# Editing a nanobody against a yeast PH domain

The surface this nanobody covers is a stretch of strand, with neighbouring loops and a short piece of helix, on the PH domain of sterol 3-beta-glucosyltransferase from Saccharomyces cerevisiae. Every structure and binding effect described here comes from computation rather than measurement.

Target sequence: SVKMSGNLNIRTKLIRSTRYWCVLKNHLFSMYTSSTELYFPVLTIDLREVQKIETQKHTLNGSATKTFKLYTDESTFKFNADSEFSAKSWVNALKKEQF

Starting nanobody: QVQLVESGGGVVQAGGSLRLSCAASGSIVSLLPMAWYRQAPGNVRRLVAAISSDGRVTNYEDSVRGRFTISRDNAENTVSLQMNSLKPEDTAIYYCNVGGRYYRGRGRGESWGQGTQVTVSS

Computed backbone of the complex, before any changes:
């Protein structure tokens, strides 16, 4: 069953950030152009192949950001959530599905 | 990891039929969409047909709609392409795909098989 879902803004090595409906189910993190068309994702990441997942912490004051990253052998995927709480929630859920 | 092996290609006369099969390994395959692509000489690899992970939604290139049928058997981890009313322009190497266009897993063969040649003579 679906463990978590929601919109995230995603930037890869492409020039532009794009907003996708993201779904976490089992070990798969999948991204769709719409929340109503969940048949053919534009991107699917097998989380067991992800080397590292981290929030982007980047302050002299220690405050968290809305950004988190997934590191793989070939790419780094950068995600912007709608809030710091949402980013932390995504990272916790994604880390649990790496194993 | 996912590995894919296509079979069923061959030489057939126009109007004939062939059934392609793709055997996939890996427990995660039943959670992923699967597809057939083809590549004619001198052209890019193009989508022929796709099927959702549960098998309930299909999509076909216009030129094959009504002639080709994609199906999958999740118990056997296979996807098949029944090709009827074959035409010379269907001649190509046919490739099996799992996870959609941008599946990111380890290994170069996890998204694609090695291909199977289909040749349709007039």
């Amino acid at each position: 069953s679906v463990k978590m879902s929601g919109n995230l803004n995603i930037r890869t090595k492409l020039i532009r950030s794009t907003r996708y409906w993201c779904v976490l189910k089992n070990h798969l993190f999948s991204m769709y152009t719409s929340s109503t068309e969940l048949y053919f994702p534009v991107l699917t990441i097998d989380l067991r192949e992800v080397q590292k997942i981290e929030t982007q912490k980047h302050t002299l004051n220690g405050s968290a950001t809305k950004t988190f990253k997934l590191y793989t052998d070939e790419s780094t995927f950068k995600f912007n959530a709608d809030s710091e709480f949402s980013a932390k929630s995504w990272v916790n859920a994604l880390k649990k599905e790496q194993f | 990891q996912v590995q894919l092996v296509e079979s069923g290609g061959g030489v057939v006369q126009a109007g004939g039929s062939l059934r392609l099969s793709c055997a996939a390994s890996g427990s995660i395959v039943s959670l992923l969409p699967m597809a057939w692509y083809r590549q004619a000489p001198g052209n890019v690899r193009r989508l022929v047909a796709a099927i959702s992970s549960d098998g309930r939604v299909t999509n076909y290139e216009d030129s094959v709609r009504g002639r080709f049928t994609i199906s999958r058997d999740n118990a056997e981890n296979t996807v098949s392409l029944q090709m009827n009313s074959l035409k010379p322009e269907d001649t190509a190497i046919y490739y099996c795909n799992v996870g959609g266009r941008y599946y990111r897993g380890r290994g170069r063969g996890e998204s694609w098989g090695q291909g199977t040649q289909v040749t349709v003579s007039s």

Numbering runs sequentially along each chain, without an antibody scheme. Each step edits the current lead, initially the starting nanobody. Residues belong to the binder unless marked as the target's.

## Step 1: I28->F, I51->L, S52->H

In CDR1, I28 rests on target L28. In CDR2, I51 grazes target F40 and S52 meets target Y39. What do these edits do to predicted binding?

They impair it. The variant has no reliable pose, so its contacts cannot show which edit is responsible.

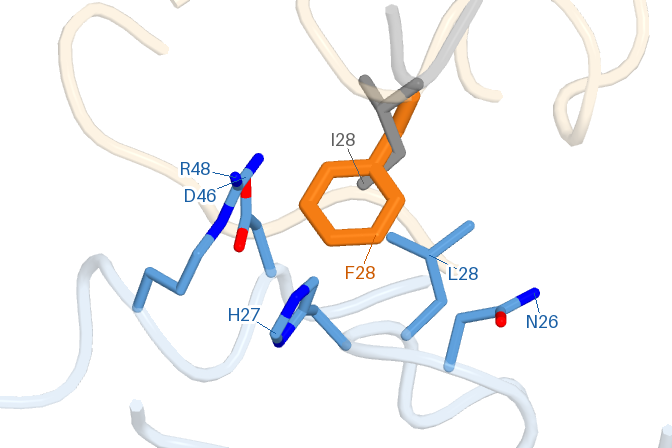
I28->F overlaid on the earlier pose near target H27, L28 and R48, with the old side chain gray, the new one orange and target residues blue. Throughout, dashed lines are the polar contacts of just the one model drawn; the text counts only contacts that most of the models share.

## Step 2: I28->L, L32->F, V57->G, G105->A

I28 and L32 share target L28, V57 (CDR2) lies against target Y39 and F40, and G105 (CDR3) brushes target E49. Is this set likely to hurt the interaction?

Yes, the predicted damage is large, and the placement becomes uncertain. Glycine at 57 removes a side chain from two aromatic rings, one possible cause.

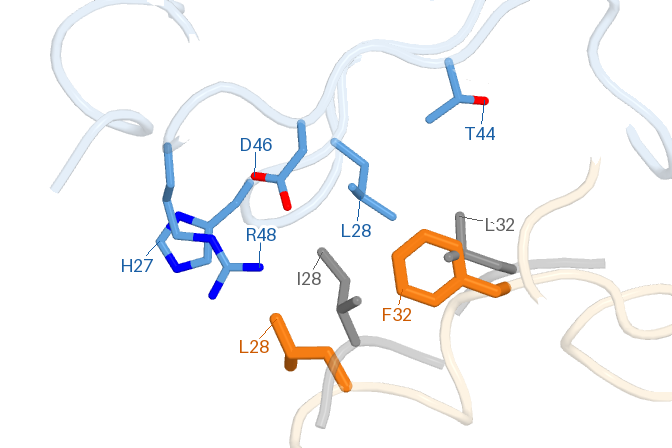
I28->L and L32->F near target H27, L28 and T44.

## Step 3: I28->F, G99->S, R108->G

I28 contacts target L28. In CDR3, G99 skims target T44 and R108 has no lasting partner. Would you class this variant as affinity-enhancing, affinity-reducing or neutral?

It is predicted to enhance affinity, and becomes the current lead. F28 lies against target H27 and R48, flat groups that suit a ring. S99 grazes target F40 and P41, while G108 stays free. Unedited R101 gains backbone hydrogen bonds with target V42 and T44 and packs against target L43, suggesting better strand pairing. I28->F also featured in step 1, so its value may depend on the accompanying edits.

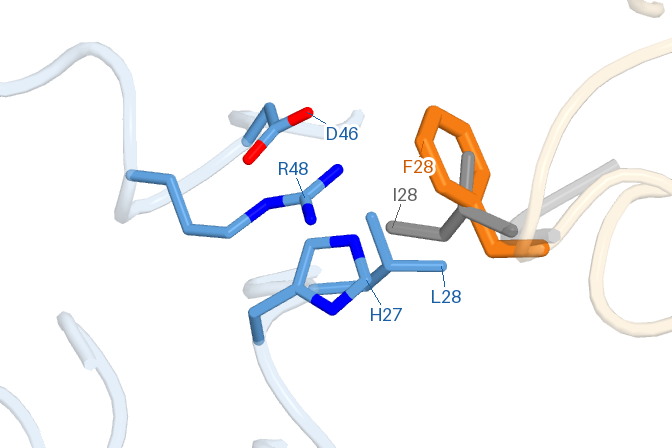
I28->F near target H27, L28 and R48.

## Step 4: T58->Y, Y102->H

T58 (CDR2) just reaches target F40. Y102 (CDR3) covers target T44 and D46 and hydrogen-bonds to the latter. Is modelled binding worse or better?

Much worse, with no dependable pose. Histidine may be too short to replace tyrosine's contacts, though the added bulk at 58 could also matter.

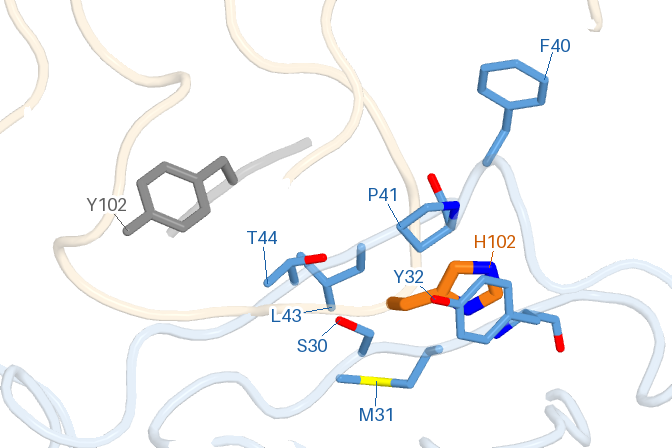
Y102->H overlaid on the earlier pose near target P41, L43 and T44.

## Step 5: S52->F, Y103->V

S52 touches target Y39. Y103 (CDR3) pairs its backbone with target T44 and D46, packs against target I45, T72 and F77, and hydrogen-bonds to target T72 and D73. What happens to predicted binding?

It improves, giving a new lead. F52 contacts both target Y39 and F40. V103 gives up the bonds to target T72 and D73 but keeps the pairing and packing, adding target E74. Valine favors strands, which may suit this position, although neither edit is tested alone.

Elsewhere, N59 reaches target F40, and R101 and G107 hydrogen-bond to target S75 and D73, respectively. L31 loses its packing on target N26 and L28, as does R106 on target D73.

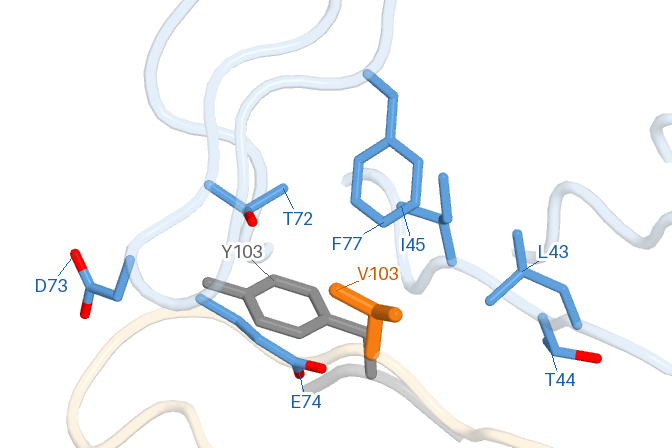
Y103->V near target I45, T72, E74 and F77.

## Step 6: P33->Q, F52->Y, Y102->L, R106->G

P33 (CDR1) sits on target F40, F52 on target Y39 and F40, and Y102 on target T44 and D46. The backbone of R106 (CDR3) bonds to target D73. Should we expect these edits to harm binding?

Yes, severely. No convincing pose emerges. Leucine cannot make tyrosine's hydrogen bond, and losing proline while gaining glycine may loosen two loops.

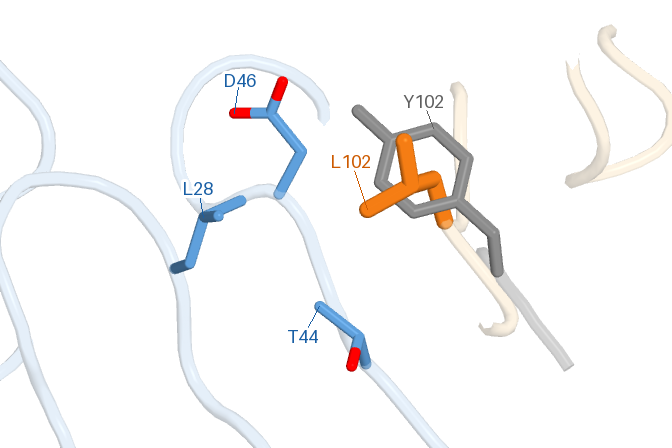
Y102->L near target L28, T44 and D46.

## Step 7: L32->I, I51->F, R104->F, G105->M

All four old contacts are light: L32 with target L28, I51 with target F40, R104 with target E49 and T72, and G105 with target E49 and D73. Does the variant count as enhancing, reducing or neutral?

It strongly reduces predicted affinity and cannot be placed reliably. Greasy side chains at 104 and 105 may be poor neighbours for the target's acidic residues.

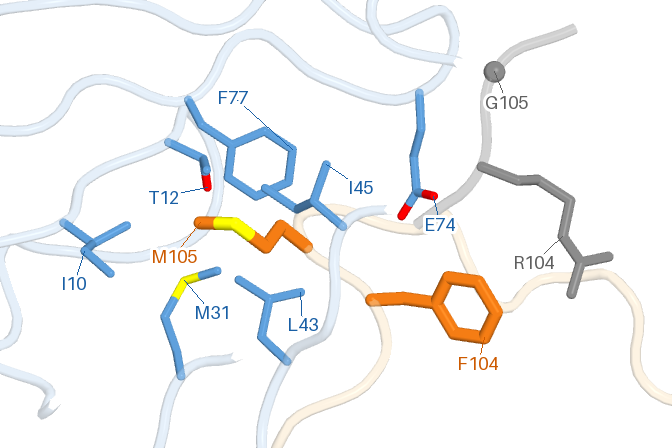
G105->M and R104->F overlaid on the earlier pose near target L43, I45, E74 and F77.

## Step 8: V57->I, S99->N, R101->Y

V57 contacts target Y39 and F40, and S99 skims target F40 and P41. R101 pairs with target V42 and T44, packs on target L43, forms a salt bridge with target E74 and bonds to target S75. Will computed binding be better or worse?

Far worse, and the pose is unresolved. Tyrosine may reproduce arginine's polar contacts poorly, or the larger residues at 57 and 99 may crowd the interface.

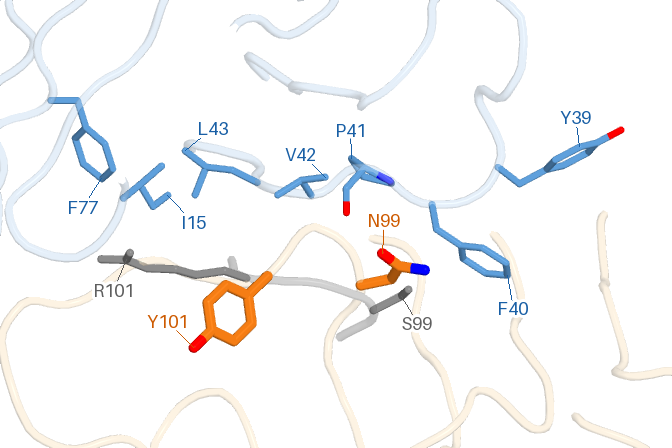
R101->Y and S99->N near target F40, P41, V42 and L43.

## Step 9: I51->V, S99->I, V103->W

I51 and S99 both graze target F40, with S99 also near target P41. V103 pairs with the strand amid target I45, T72, E74 and F77. What is the predicted effect on binding?

It suffers badly, leaving no trustworthy pose. Tyrosine fitted at 103 earlier, but tryptophan's wider double ring may not. Isoleucine at 99 is another suspect.

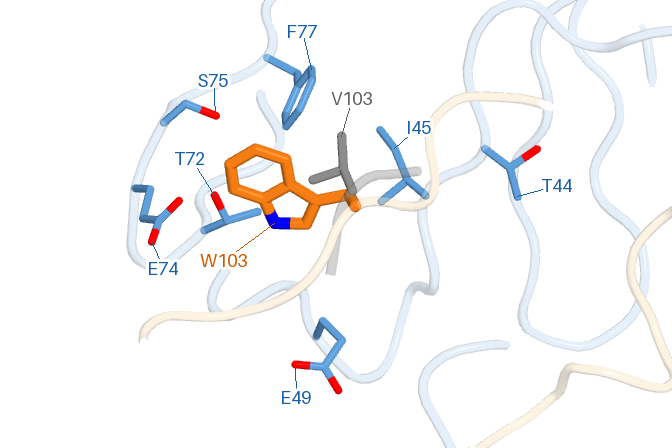
V103->W near target I45, T72, E74 and F77.

## Step 10: A50->M, I51->L, G107->Y

A50 (CDR2) sits against target F40, which I51 only brushes. G107 (CDR3) makes a backbone bond to target D73. Is the interaction likely to weaken?

Yes, greatly, according to the prediction, which settles on no clear pose. Both alanine and glycine may occupy spots with little room to spare.

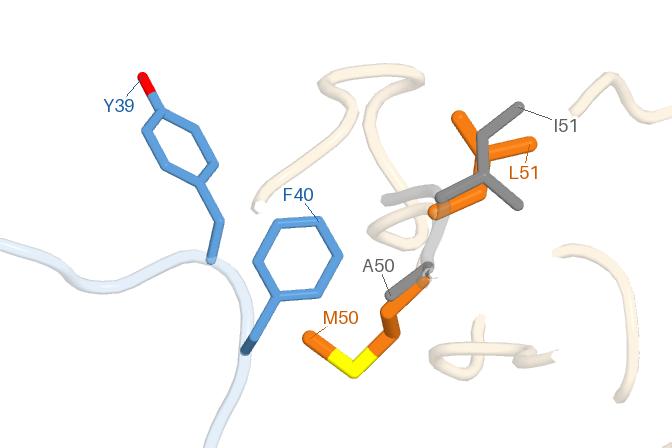
A50->M and I51->L overlaid on the earlier pose near target Y39 and F40.

## Step 11: L32->A, F52->M, S99->H, R106->H

L32 lightly touches target L28, F52 covers target Y39 and F40, S99 skims target F40 and P41, and R106 bonds through its backbone to target D73. How would you classify the effect on affinity?

The prediction is a steep reduction, without a usable pose. Every enlargement of S99 has accompanied a loss, hinting at tight space, though none is isolated.

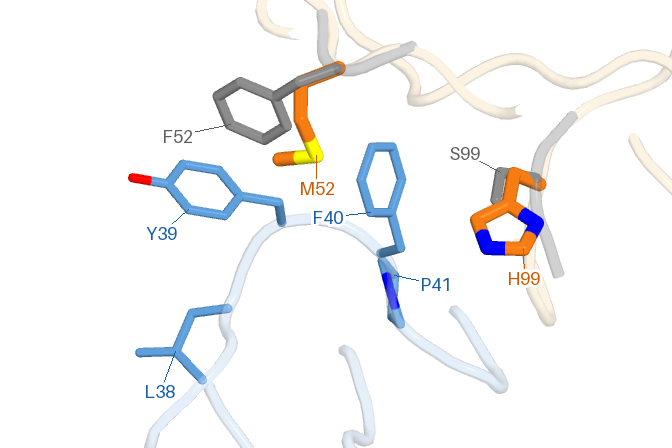
F52->M and S99->H overlaid on the earlier pose near target Y39, F40 and P41.

## Step 12: A50->I, I51->G, Y102->T, G105->N

A50 and, faintly, I51 touch target F40. Y102 engages target T44 and D46, while G105 brushes target E49 and D73. Does predicted binding rise or fall?

It falls sharply, and the binder's position is uncertain. Threonine lacks tyrosine's reach, and glycine at 51 probably removes support from the nanobody's own core.

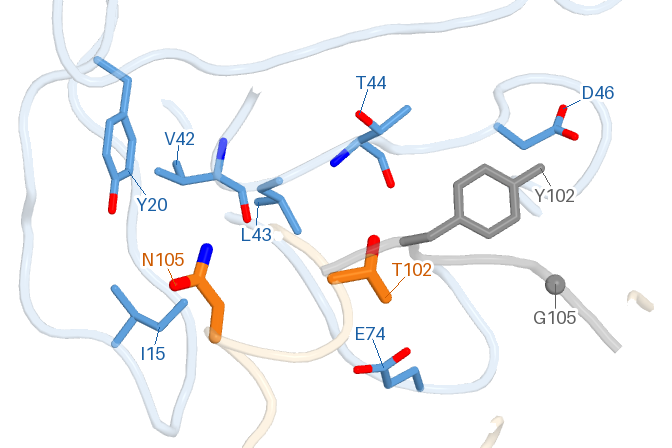
Y102->T and G105->N overlaid on the earlier pose near target L43, T44, D46 and E74.

## Step 13: M34->L, I51->V, F52->S, R101->H

M34 (CDR1) has no persistent target contact, I51 grazes target F40, and F52 covers target Y39 and F40. R101 pairs with target V42 and T44 and engages target L43, E74 and S75. What do these edits mean for modelled binding?

They improve it, and this variant takes over as the current lead. H101 keeps the pairing and the contact with target L43. It packs on and hydrogen-bonds to target E74, so arginine's salt bridge appears dispensable.

S52 still touches both target rings, suggesting that phenylalanine is unnecessary there. L34 remains off the interface, V51 still grazes target F40, and V103 loses its backbone bond to target D46. The contacts do not single out a cause for the gain.

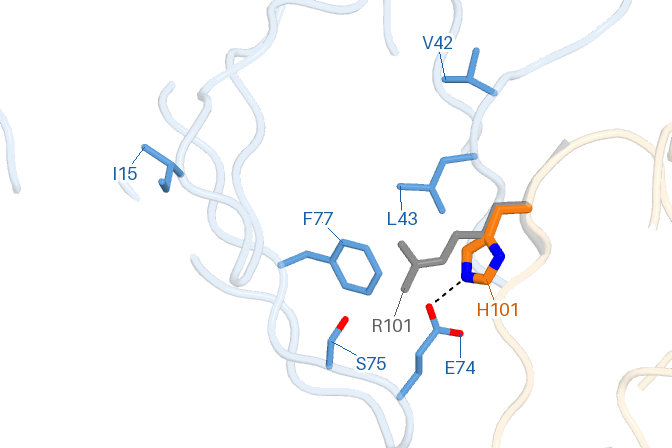
R101->H near target V42, L43, E74 and S75.

## Step 14: L31->W, L32->V, A50->I

L31 (CDR1) rests on target L28, L32 skims target L28 and T44, and A50 meets target F40. Are these edits expected to cost affinity?

Yes, a great deal. W31 packs on target N26 instead, V32 grazes only target L28, and I50 still meets target F40. Meanwhile F28 loses target H27 and R48, and N59 loses target F40. The extra bulk may push neighbouring residues away from their partners.

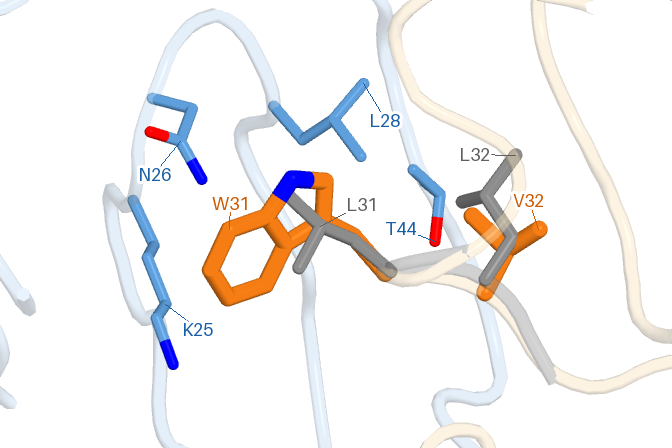
L31->W and L32->V near target N26, L28 and T44.

## Step 15: S52->G, G105->Y, R106->Y

S52 contacts target Y39 and F40, and G105 brushes target E49 and D73. R106 makes both a backbone bond and a salt bridge with target D73. Is this variant enhancing, reducing or neutral?

Predicted affinity is greatly reduced, and no firm pose remains. Tyrosine cannot keep the salt bridge, and the loop may need glycine's flexibility at 105.

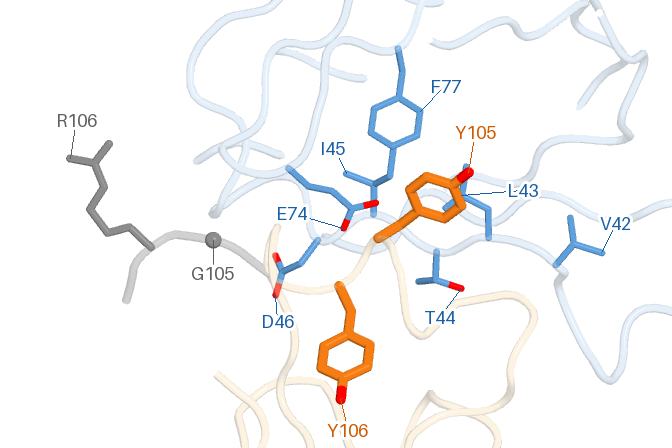
R106->Y and G105->Y overlaid on the earlier pose near target T44, D46 and E74.

## Step 16: F28->H, V103->L

F28 lies against target H27 and R48. V103 pairs with target T44 and packs against target I45, T72, E74 and F77. Is computed binding worse or better?

Worse. H28 keeps target H27 but exchanges target R48 for N26. L103 retains the pairing and exchanges target T72 for L43. S27 gains a hydrogen bond to target R48, and L31 reaches target N26. Both new side chains may fit less snugly, but their effects cannot be separated.

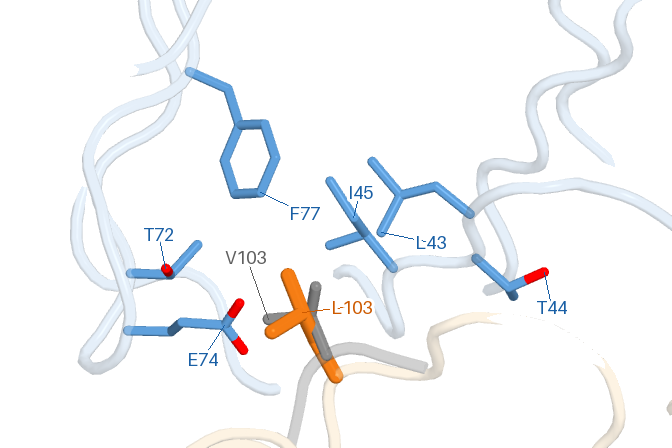
V103->L near target L43, I45, T72 and F77.

## What this target wants

The best design comes from step 13 and carries I28->F, M34->L, I51->V, G99->S, R101->H, Y103->V and R108->G, with serine restored at 52. Its predicted binding is far better than the start's, and its modelled interface is moderately confident.

Its sequence: QVQLVESGGGVVQAGGSLRLSCAASGSFVSLLPLAWYRQAPGNVRRLVAAVSSDGRVTNYEDSVRGRFTISRDNAENTVSLQMNSLKPEDTAIYYCNVSGHYVRGRGGGESWGQGTQVTVSS

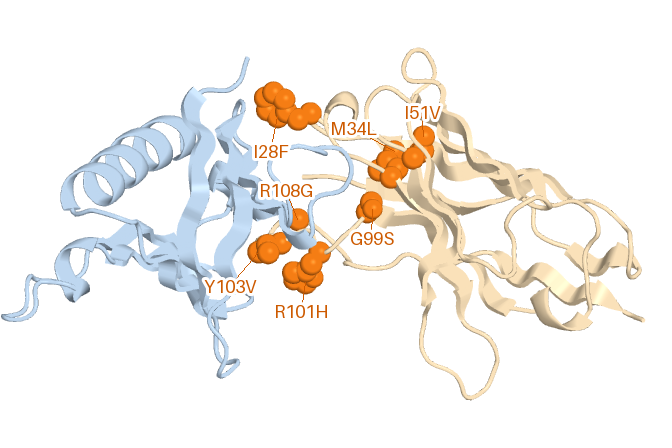
The whole final complex, with the target pale blue, the binder pale orange and side chains that differ from the start as orange spheres.

The predictions favor a CDR3 that pairs with the target strand at V42 and T44. That means histidine or arginine at 101 beside target E74, tyrosine at 102 over target T44, and compact valine at 103 against target I45, T72 and F77. Flexible G105 and positively charged R106 complete the loop near target D73.

Around target Y39 and F40, they favor the modest side chains of P33, A50, S52, V57 and N59, although phenylalanine also fits at 52. In CDR1, they favor an aromatic F28 against target H27 and R48, with hydrophobic L31 on target L28.

They disfavor enlarging A50, S99 or G105, replacing L32, Y102 or R106, and putting tryptophan at 31 or 103. Because every step combines edits, these preferences are inferences from recurring or grouped changes.